# Editing an antibody against an RNA-binding protein

The surface our binder covers belongs to a small RNA-binding protein. It runs from a short helix, past a cluster of acidic side chains, to strands that offer both hydrophobic groups and backbone for hydrogen bonding.

Here is the target: MVKPSGFLNEHLDEKVELLLKDGSTIEGTLIGYDDHMNLVLEDSEEKKKDKHRRIGTIVLRGNNVVTINPA

And here is the starting antibody Fv: VH: EVQLQQSGPELVKPGASVKMSCKASGYDFTIGRMHWVKQKPGQGLEWIGYISPKNGEAKYNEKFKGKATLTSDKSSSTAYMELSSLASEDSAVYYCARSSTTGFRGYWGQGTLVTVSA VL: NIMMTQSPSSLAVSAGEKVTMSCKSSQSLDPDDPLLILLAWYQQKPGQSPKLLIYWLSKRASGVPDRFTGSGSGTDFTLTISSVQAEDLAVYYCHQVRSGYTFGGGTKLEIK

The two are predicted to dock like this:
Amino acid sequence: MVKPSGFLNEHLDEKVELLLKDGSTIEGTLIGYDDHMNLVLEDSEEKKKDKHRRIGTIVLRGNNVVTINPA
Amino acid sequence: EVQLQQSGPELVKPGASVKMSCKASGYDFTIGRMHWVKQKPGQGLEWIGYISPKNGEAKYNEKFKGKATLTSDKSSSTAYMELSSLASEDSAVYYCARSSTTGFRGYWGQGTLVTVSA
Amino acid sequence: NIMMTQSPSSLAVSAGEKVTMSCKSSQSLDPDDPLLILLAWYQQKPGQSPKLLIYWLSKRASGVPDRFTGSGSGTDFTLTISSVQAEDLAVYYCHQVRSGYTFGGGTKLEIK
């Protein structure tokens, strides 16, 4: 089976879209990760209900991520 | 194991340019970014910029725009930095550094000493 | 860009003593939930390249001893060495990447 880290390595420096447990989404450039699926994103934008905002460079806790897709 | 081997020291005259190299081994060079950091003798660390070997894009600290030019060559797994219009304040050790997967620089070259002397 | 200020610029202690050093950011590094703080500490021993010591505020890099602890919030951050060893002689830099890529000015640690 392909490890999740193989997918993340392939998409370093590429834009990804994350679905979070609260139903919001974050889109940004993947620049890092760890074995717990904590993710480092650059130039990130968050969509949350009626709002969306630019949130810059972030590190996101892995336990909040439902899906990760190429953008 | 990840290794970054930098080119040797440079002694140059004011007004000249220098191009230094950072050869990577032990990983896929196209994965991740290569950063460059300046350290004047006895002083702190200053971020210059990065190059993404995957897509050739570079980003610069505003202070170094026009001073530094970052490039890379996938076929040789080598990143380059060129410094132009050298002056005494450019005398420093210059490091290349690759991020670990944390988003912070976890792998560093040994540094290239540049001395600008009239 | 977020600027980082470290204090003290240098200090000297005896082996076995506890050391704390401070790093202040020009803007809060506190994130919204579920985000983490993008702060790191680097160690640079004499004649060596910098080494990543602590990342994401409080996580130790591989091979870093338990005596090194990173903490803080808002604009105020601390690196603590619980029992200093001779090999800890170094300059320590804090570093942030949330806005720009900036280092603090460094704290030089000397062992008496």
């Amino acid at each position: 089976m392909v490890k999740p880290s193989g997918f993340l390595n392939e998409h370093l420096d590429e834009k990804v879209e994350l679905l979070l447990k609260d139903g919001s989404t974050i889109e940004g450039t993947l620049i890092g990760y760890d074995d717990h699926m904590n993710l480092v994103l650059e130039d990130s934008e968050e969509k949350k209900k009626d709002k969306h905002r630019r949130i810059g460079t972030i590190v996101l806790r892995g336990n909040n991520v439902v899906t990760i897709n190429p953008a | 194991e990840v290794q970054l081997q930098q080119s040797g020291p440079e002694l140059v005259k004011p007004g000249a340019s220098v191009k230094m190299s950072c050869k990577a081994s032990g990983y896929d060079f196209t994965i991740g970014r290569m950063h460059w950091v300046k350290q004047k003798p006895g002083q702190g660390l200053e971020w210059i910029g990065y190059i993404s070997p995957k897509n050739g894009e570079a980003k610069y600290n505003e202070k170094f725009k026009g001073k530094a030019t970052l490039t890379s060559d996938k076929s040789s797994s080598t990143a380059y930095m060129e410094l132009s219009s050298l002056a005494s304040e450019d005398s420093a050790v210059y490091y290349c550094a690759r991020s670990s997967t944390t988003g912070f620089r976890g792998y560093w070259g040994q540094g290239t000493l540049v001395t600008v002397s009239a | 860009n977020i600027m980082m200020t470290q204090s003290p610029s240098s200090l000297a202690v005896s082996a076995g003593e506890k050391v704390t050093m401070s790093c202040k950011s020009s803007q809060s590094l506190d994130p919204d939930d579920p985000l983490l703080i993008l702060l790191a500490w680097y160690q640079q021993k004499p004649g060596q390249s910098p080494k990543l010591l602590i990342y994401w505020l409080s996580k130790r890099a591989s091979g870093v001893p338990d005596r090194f602890t990173g903490s803080g919030s808002g604009t105020d951050f601390t690196l603590t060495i619980s029992s200093v060893q001779a090999e800890d002689l170094a300059v320590y830099y804090c570093h942030q990447v949330r806005s720009g890529y900036t280092f603090g000015g460094g704290t030089k640690l000397e062992i008496k």

Every outcome is a prediction drawn from a modeled target–binder complex, and neither structures nor outcomes are measured. Numbering runs sequentially along each chain. Binder residues carry VH or VL, and all others are the target's.

At the outset, VH faces the stretch from N9 to E14, along with Y33 and E42. VL lays its CDR-L1 loop along T57 to R61. We compare each candidate with the best design so far.

## The acidic cluster and the strand beside CDR-L1

We begin with VH S52→I, at a CDR-H2 serine that hydrogen-bonds to D13. Predicted affinity is essentially unchanged. Isoleucine rests against D13 but cannot make the bond, which suggests that this bond contributes little. We keep the starting design.

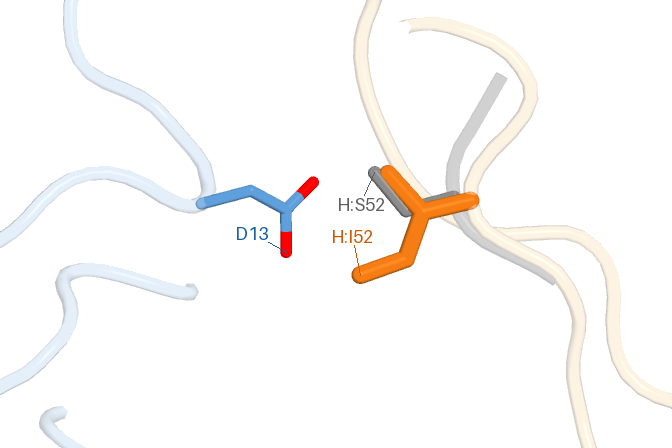
VH S52→I beside target D13, with the old side chain gray, the new one orange and the target's residues blue. In every panel, a dashed line is a polar contact in that particular model; the text goes by what most predictions agree on, which may be fewer bonds.

Now take VL L36→V with VL V97→N. The leucine lies against V59 and R61 and shares a backbone hydrogen bond with V59, while the valine only grazes T57. This candidate is a poorer predicted binder. Its placement is too uncertain to read contacts from. A shorter, beta-branched side chain at VL 36 may fit the strand badly, but either edit could be responsible.

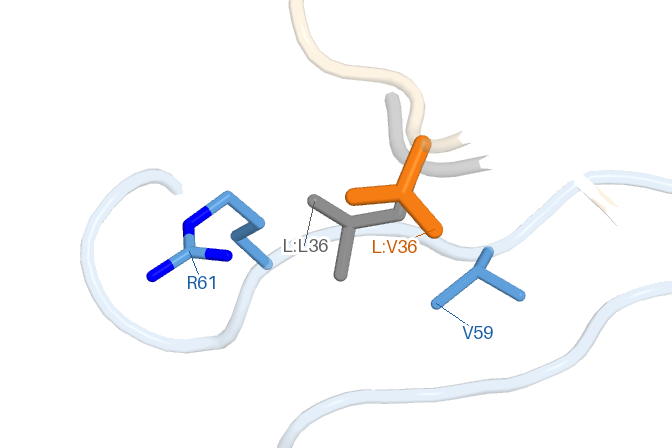
VL L36→V, with target V59 and R61.

Next we pair VH R33→Y with VL Y101→F. The arginine forms salt bridges with D13 and E42, and the tyrosine hydrogen-bonds to E42. Computed binding goes down, and the complex cannot be modeled reliably. Neither replacement is charged and phenylalanine has no hydroxyl, so E42 plausibly loses two partners at once.

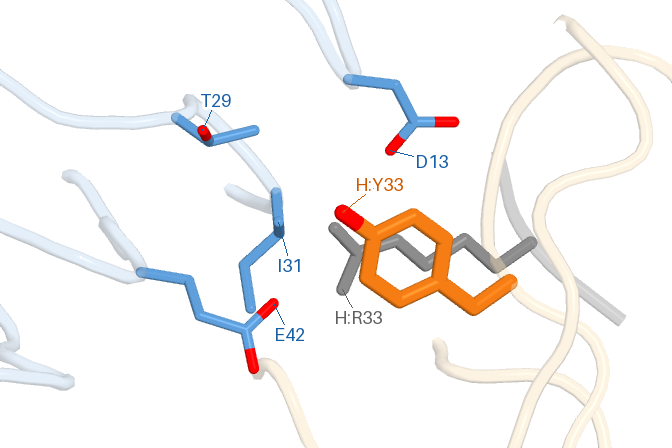
VH R33→Y among target D13, T29, I31 and E42.

Another candidate replaces the same bridging arginine, through VH R33→E, and adds VH G103→D at a CDR-H3 glycine that skims I31, G32 and V40. It is far inferior by the score. We have no trustworthy geometry, but repulsion is a reasonable guess, since the edits bring two carboxylates toward an already acidic surface.

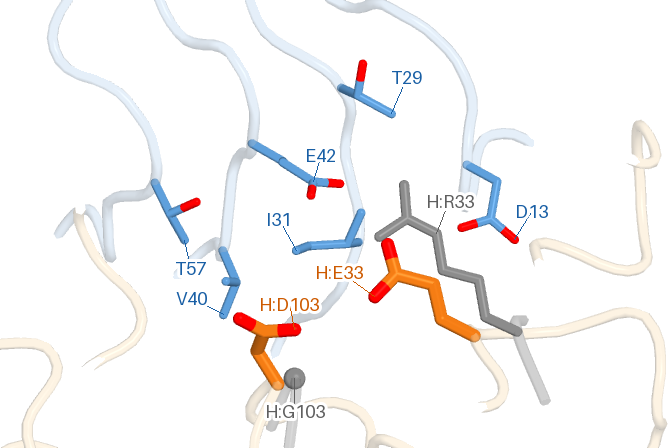
VH R33→E and VH G103→D, with target D13, T29, I31, V40, E42 and T57.

Consider VH K54→Y together with VL L36→K. The lysine bonds to the backbone of E10 and L12 and pairs with E14; the leucine covers V59 and R61. The combination is predicted to destabilize the complex, and no dependable arrangement emerges. It removes a charge that suits E14 and introduces one near R61, and either could hurt.

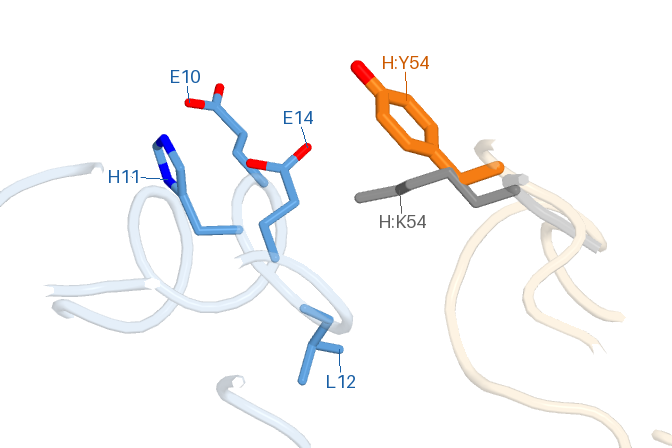
VH K54→Y near target E10, H11, L12 and E14.

VH N55→Y changes a CDR-H2 residue with no consistent contact. Computed binding holds level. The tyrosine gains a hydrogen bond to E14, but neighboring VH K54 loses both its bonds to the target backbone, so gain and loss may cancel.

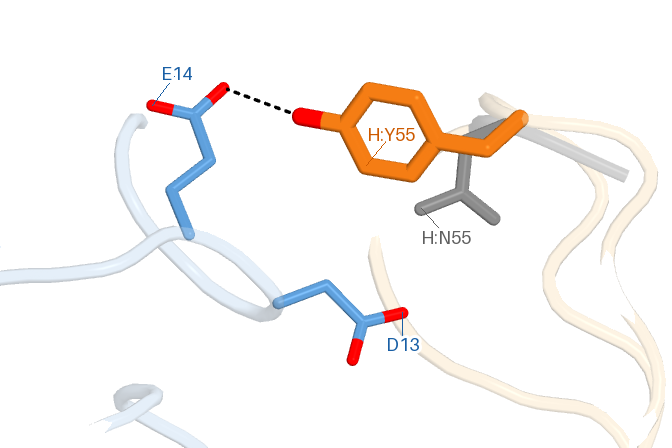
VH N55→Y beside target D13 and E14.

## Around T57 to L60, and back to E42

Here we combine VH G32→A and VL L38→Q. The glycine brushes L12 and D13, and the leucine sits on T57, I58 and V59. Predicted affinity decreases. Glutamine touches the same three residues, though its polar amide may suit that largely hydrophobic patch less well. Meanwhile VH R33 gains contacts with T29 and I31, and VH T101 loses its backbone-to-backbone bond with Y33. We cannot separate these effects.

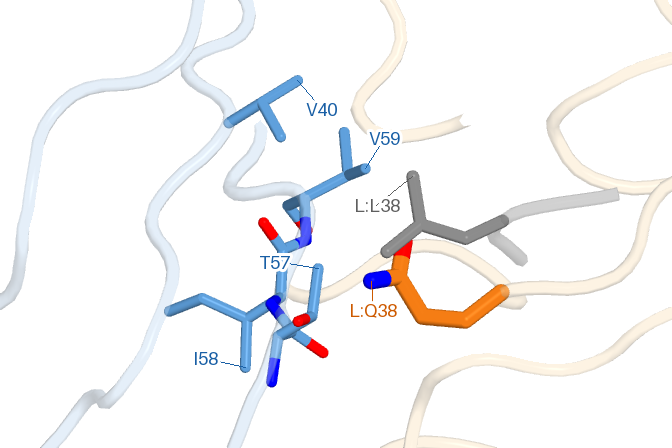
VL L38→Q against target V40, T57, I58 and V59.

What about VL L35→R with VL L38→V? The first leucine contacts I58 and L60, the second T57 through V59. By the score, this is about a tie. Arginine forms a salt bridge with E46, but it leaves L60 and approaches the positive R53, perhaps an even trade. Valine preserves the leucine's contacts.

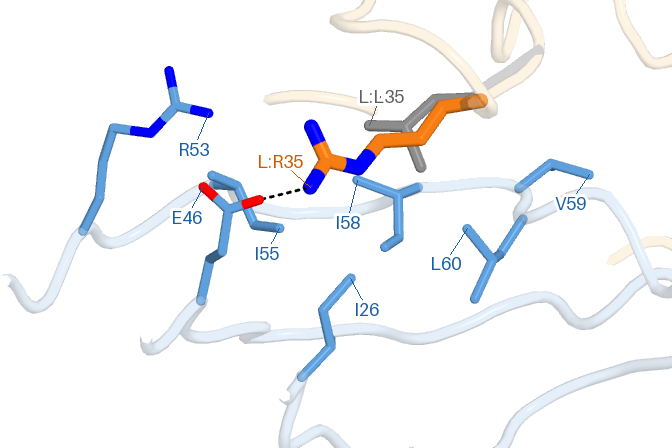
VL L35→R, with target I26, E46, R53, I55 and I58 to L60.

VL P34→V arrives with VL L36→F. The proline touches L60, R61 and N64 and bonds to the R61 backbone, while the leucine bonds to the V59 backbone. Predicted affinity hardly moves. Valine now meets I58 and V59, and phenylalanine N38 and V59. Both backbone bonds disappear, but new hydrogen bonds from CDR-L3 to I55 and T57 may compensate.

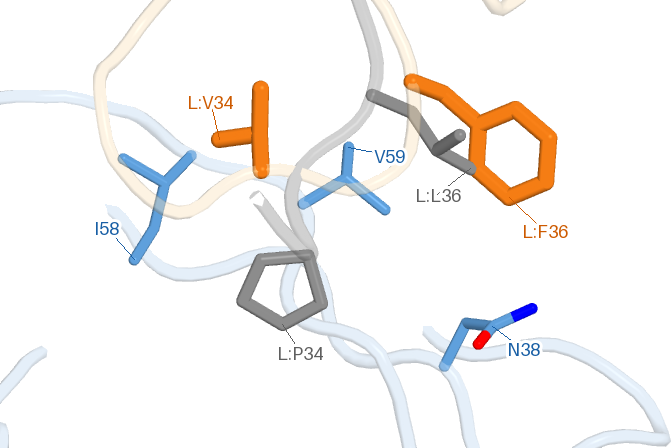
VL P34→V and VL L36→F near target N38, I58 and V59, with the old binder laid onto the new pose.

Then comes VL L38→M with VL R98→E, replacing the leucine over T57 to V59 and a CDR-L3 arginine in faint contact with T57. The result is inferior by the score. Methionine retains the leucine's partners, and glutamate scarcely reaches G56 and T57, so local contacts explain little. The charge reversal may matter, as may another loss of the backbone-to-backbone bond between VH T101 and Y33.

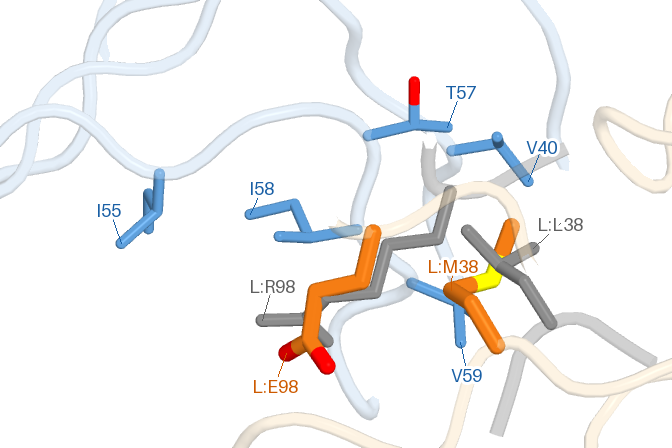
VL L38→M and VL R98→E, with target V40, I55 and T57 to V59.

With VH Y50→R, we edit a tyrosine that just reaches E42. Computed binding stays about where it was. Arginine does form a salt bridge with E42, but that glutamate already pairs with VH R33, so a second charge may add little. Our reference is still the starting design.

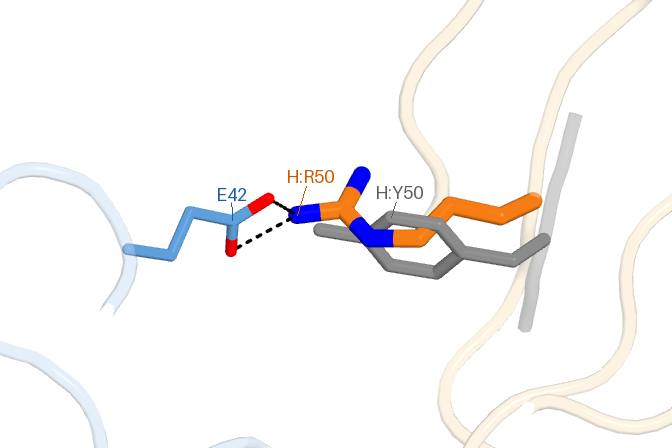
VH Y50→R facing target E42.

## The CDR-L1 tip and its surroundings

We turn to VH R33→H with VL P34→R. The arginine being replaced bridges D13 and E42, and the proline lies against L60, R61 and N64. Predicted affinity increases greatly, and we carry both edits forward.

VL R34 keeps the backbone bond to R61 and the contact with N64. It also reaches L20, forms salt bridges with D22 and E46, and hydrogen-bonds to S24. That network probably outweighs the nearby positive charges of K48 and R53, and the loss of the salt bridge from VL D32 to R53. VH H33 still hydrogen-bonds to D13, and VH G32 gains a backbone bond to it, so the credit belongs to the pair.

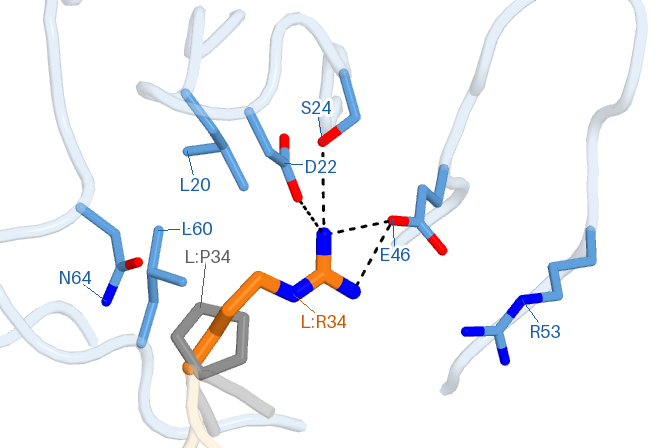
VL P34→R among target L20, D22, S24, E46, R53, L60 and N64.

On this new background we try VL L35→F and VL A61→Y. The leucine contacts I58 and L60 and bonds through its backbone to R61; the CDR-L2 alanine has no lasting contact. This is a better predicted binder, and it becomes the best design so far. Phenylalanine spreads across I26, I58, V59 and L60, likely burying more hydrophobic surface. The tyrosine stays off the target, though we cannot exclude an indirect contribution.

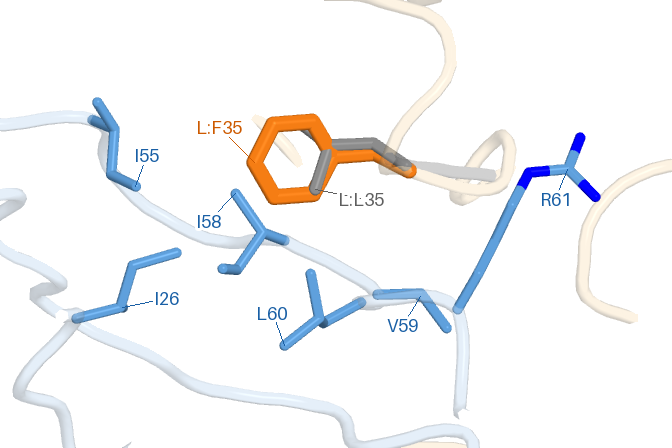
VL L35→F, with target I26, I55 and I58 to R61.

The next edits are VL D32→Q and VL R34→K. The aspartate now only grazes R53, while the arginine pairs with D22 and E46 and touches N64. Computed binding goes down. Lysine keeps both salt bridges and the R61 backbone bond, but touches L20 and L60 in place of N64. Arginine's broad guanidinium group may fit better here, although the glutamine, in light contact with E46 and R53, could share the blame.

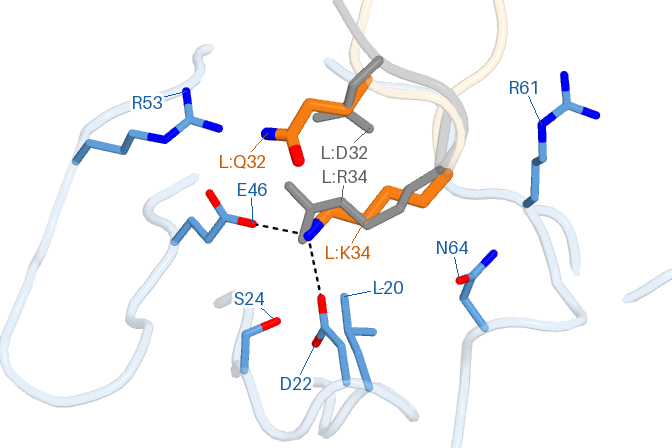
VL R34→K and VL D32→Q, with target L20, D22, S24, E46, R53, R61 and N64.

VL P31→L alters a CDR-L1 proline with no regular partner on the target. The edit is predicted to stabilize the complex, so we keep it. Leucine makes only glancing contact with R53, I55 and I58, which hardly explains the gain. Releasing proline's backbone constraint may help the loop settle.

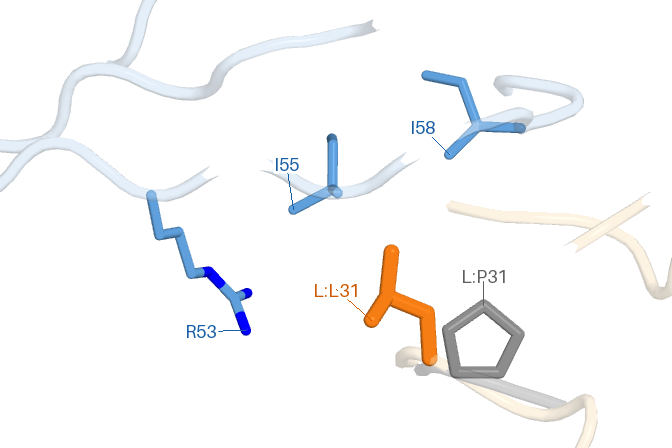
VL P31→L near target R53, I55 and I58.

## Backbone contacts at D13 and V59

Now we pair VH G32→I with VL I37→M. The glycine's backbone bonds to D13, and the isoleucine brushes V59. The candidate is neither superior nor inferior by the score. Neither new residue holds a contact, but VH S52 regains its hydrogen bond to D13, possibly replacing the lost one. We keep neither edit.

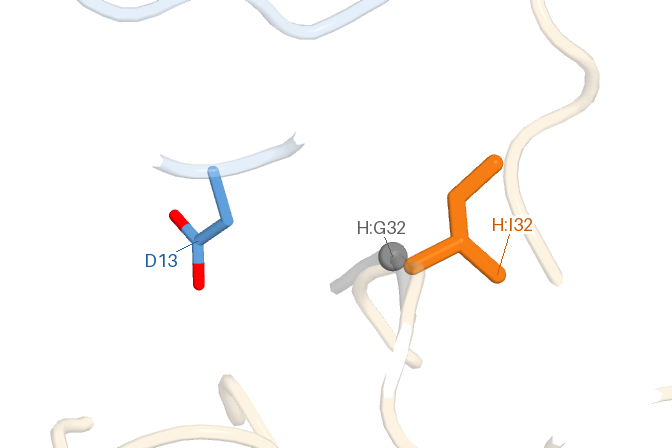
VH G32→I beside target D13.

VH G32→A revisits that D13-bonding glycine, this time with VL L36→F, where leucine contacts N38, V59 and R61 and bonds to the V59 backbone. Predicted affinity remains much the same. Phenylalanine preserves all of those interactions, so the site appears to accept a larger hydrophobic group. Alanine loses the D13 bond, and VH S52 again supplies one. The best design so far stands.

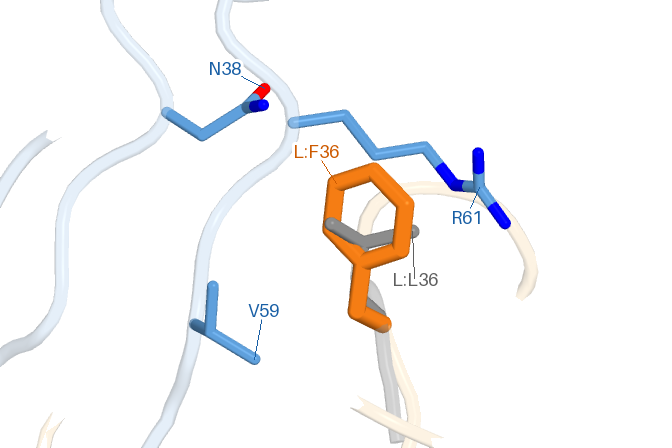
VL L36→F against target N38, V59 and R61.

Take VL R34→K with VL L36→P. The arginine engages D22, S24, E46 and N64, and the two old residues bond to the backbone of R61 and V59, respectively. This candidate is a far poorer predicted binder. Lysine retains the salt bridges but not the S24 bond, and both backbone bonds vanish. Proline has no amide hydrogen to donate and may distort the loop. The disturbance reaches VH too, where the salt bridge to E14 and the backbone-to-backbone bond with Y33 are lost.

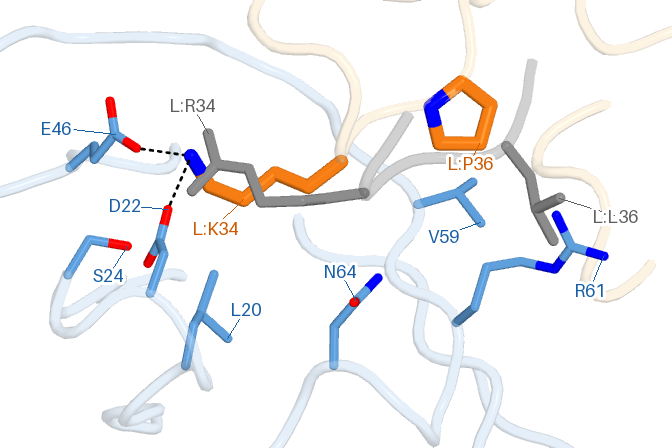
VL R34→K and VL L36→P, with target L20, D22, S24, E46, V59, R61 and N64.

## The whole interface

The overall best carries VH R33→H, VL P31→L, VL P34→R, VL L35→F and VL A61→Y. It is far superior to the start by the score, and its interface is modeled with confidence.

Here is its sequence: VH: EVQLQQSGPELVKPGASVKMSCKASGYDFTIGHMHWVKQKPGQGLEWIGYISPKNGEAKYNEKFKGKATLTSDKSSSTAYMELSSLASEDSAVYYCARSSTTGFRGYWGQGTLVTVSA VL: NIMMTQSPSSLAVSAGEKVTMSCKSSQSLDLDDRFLILLAWYQQKPGQSPKLLIYWLSKRYSGVPDRFTGSGSGTDFTLTISSVQAEDLAVYYCHQVRSGYTFGGGTKLEIK

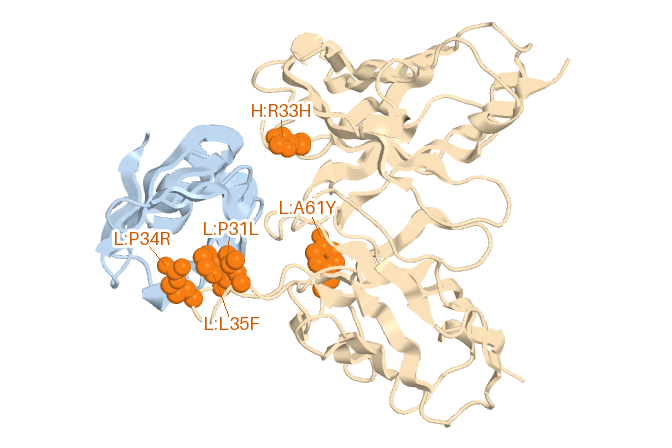
The whole final complex, with the target pale blue, the binder pale orange and side chains that differ from the start as orange spheres.

So what does this target want? The predictions favor a CDR-L1 that follows the target's backbone at V59 and R61 while its side chains reach outward. They favor arginine at VL 34 for D22, S24 and E46, and phenylalanine at VL 35 for the hydrophobic patch of I26, I55 and I58 to L60. Leucine or phenylalanine suits VL 36, and leucine suits VL 31 and VL 38, with valine apparently tolerated at the latter. Most of these preferences rest on paired edits.

Around that core, the model keeps VL W56 against D34, N38, V40 and V59, and VH T101 bonded to the backbone of Y33. The acidic cluster is met by hydrogen-bond donors and positive charges: VH K54 for E14, and VH Y50, VH K59 and VL Y101 for E42. Histidine is acceptable at VH 33.

The predictions argue against adding carboxylates near that cluster, or stripping E42 of its partners. They also disfavor designs with valine, lysine or proline at VL 36, or with lysine in place of VL R34. And an extra hydrogen bond or salt bridge does not by itself raise predicted affinity, so always check what the neighboring residues give up.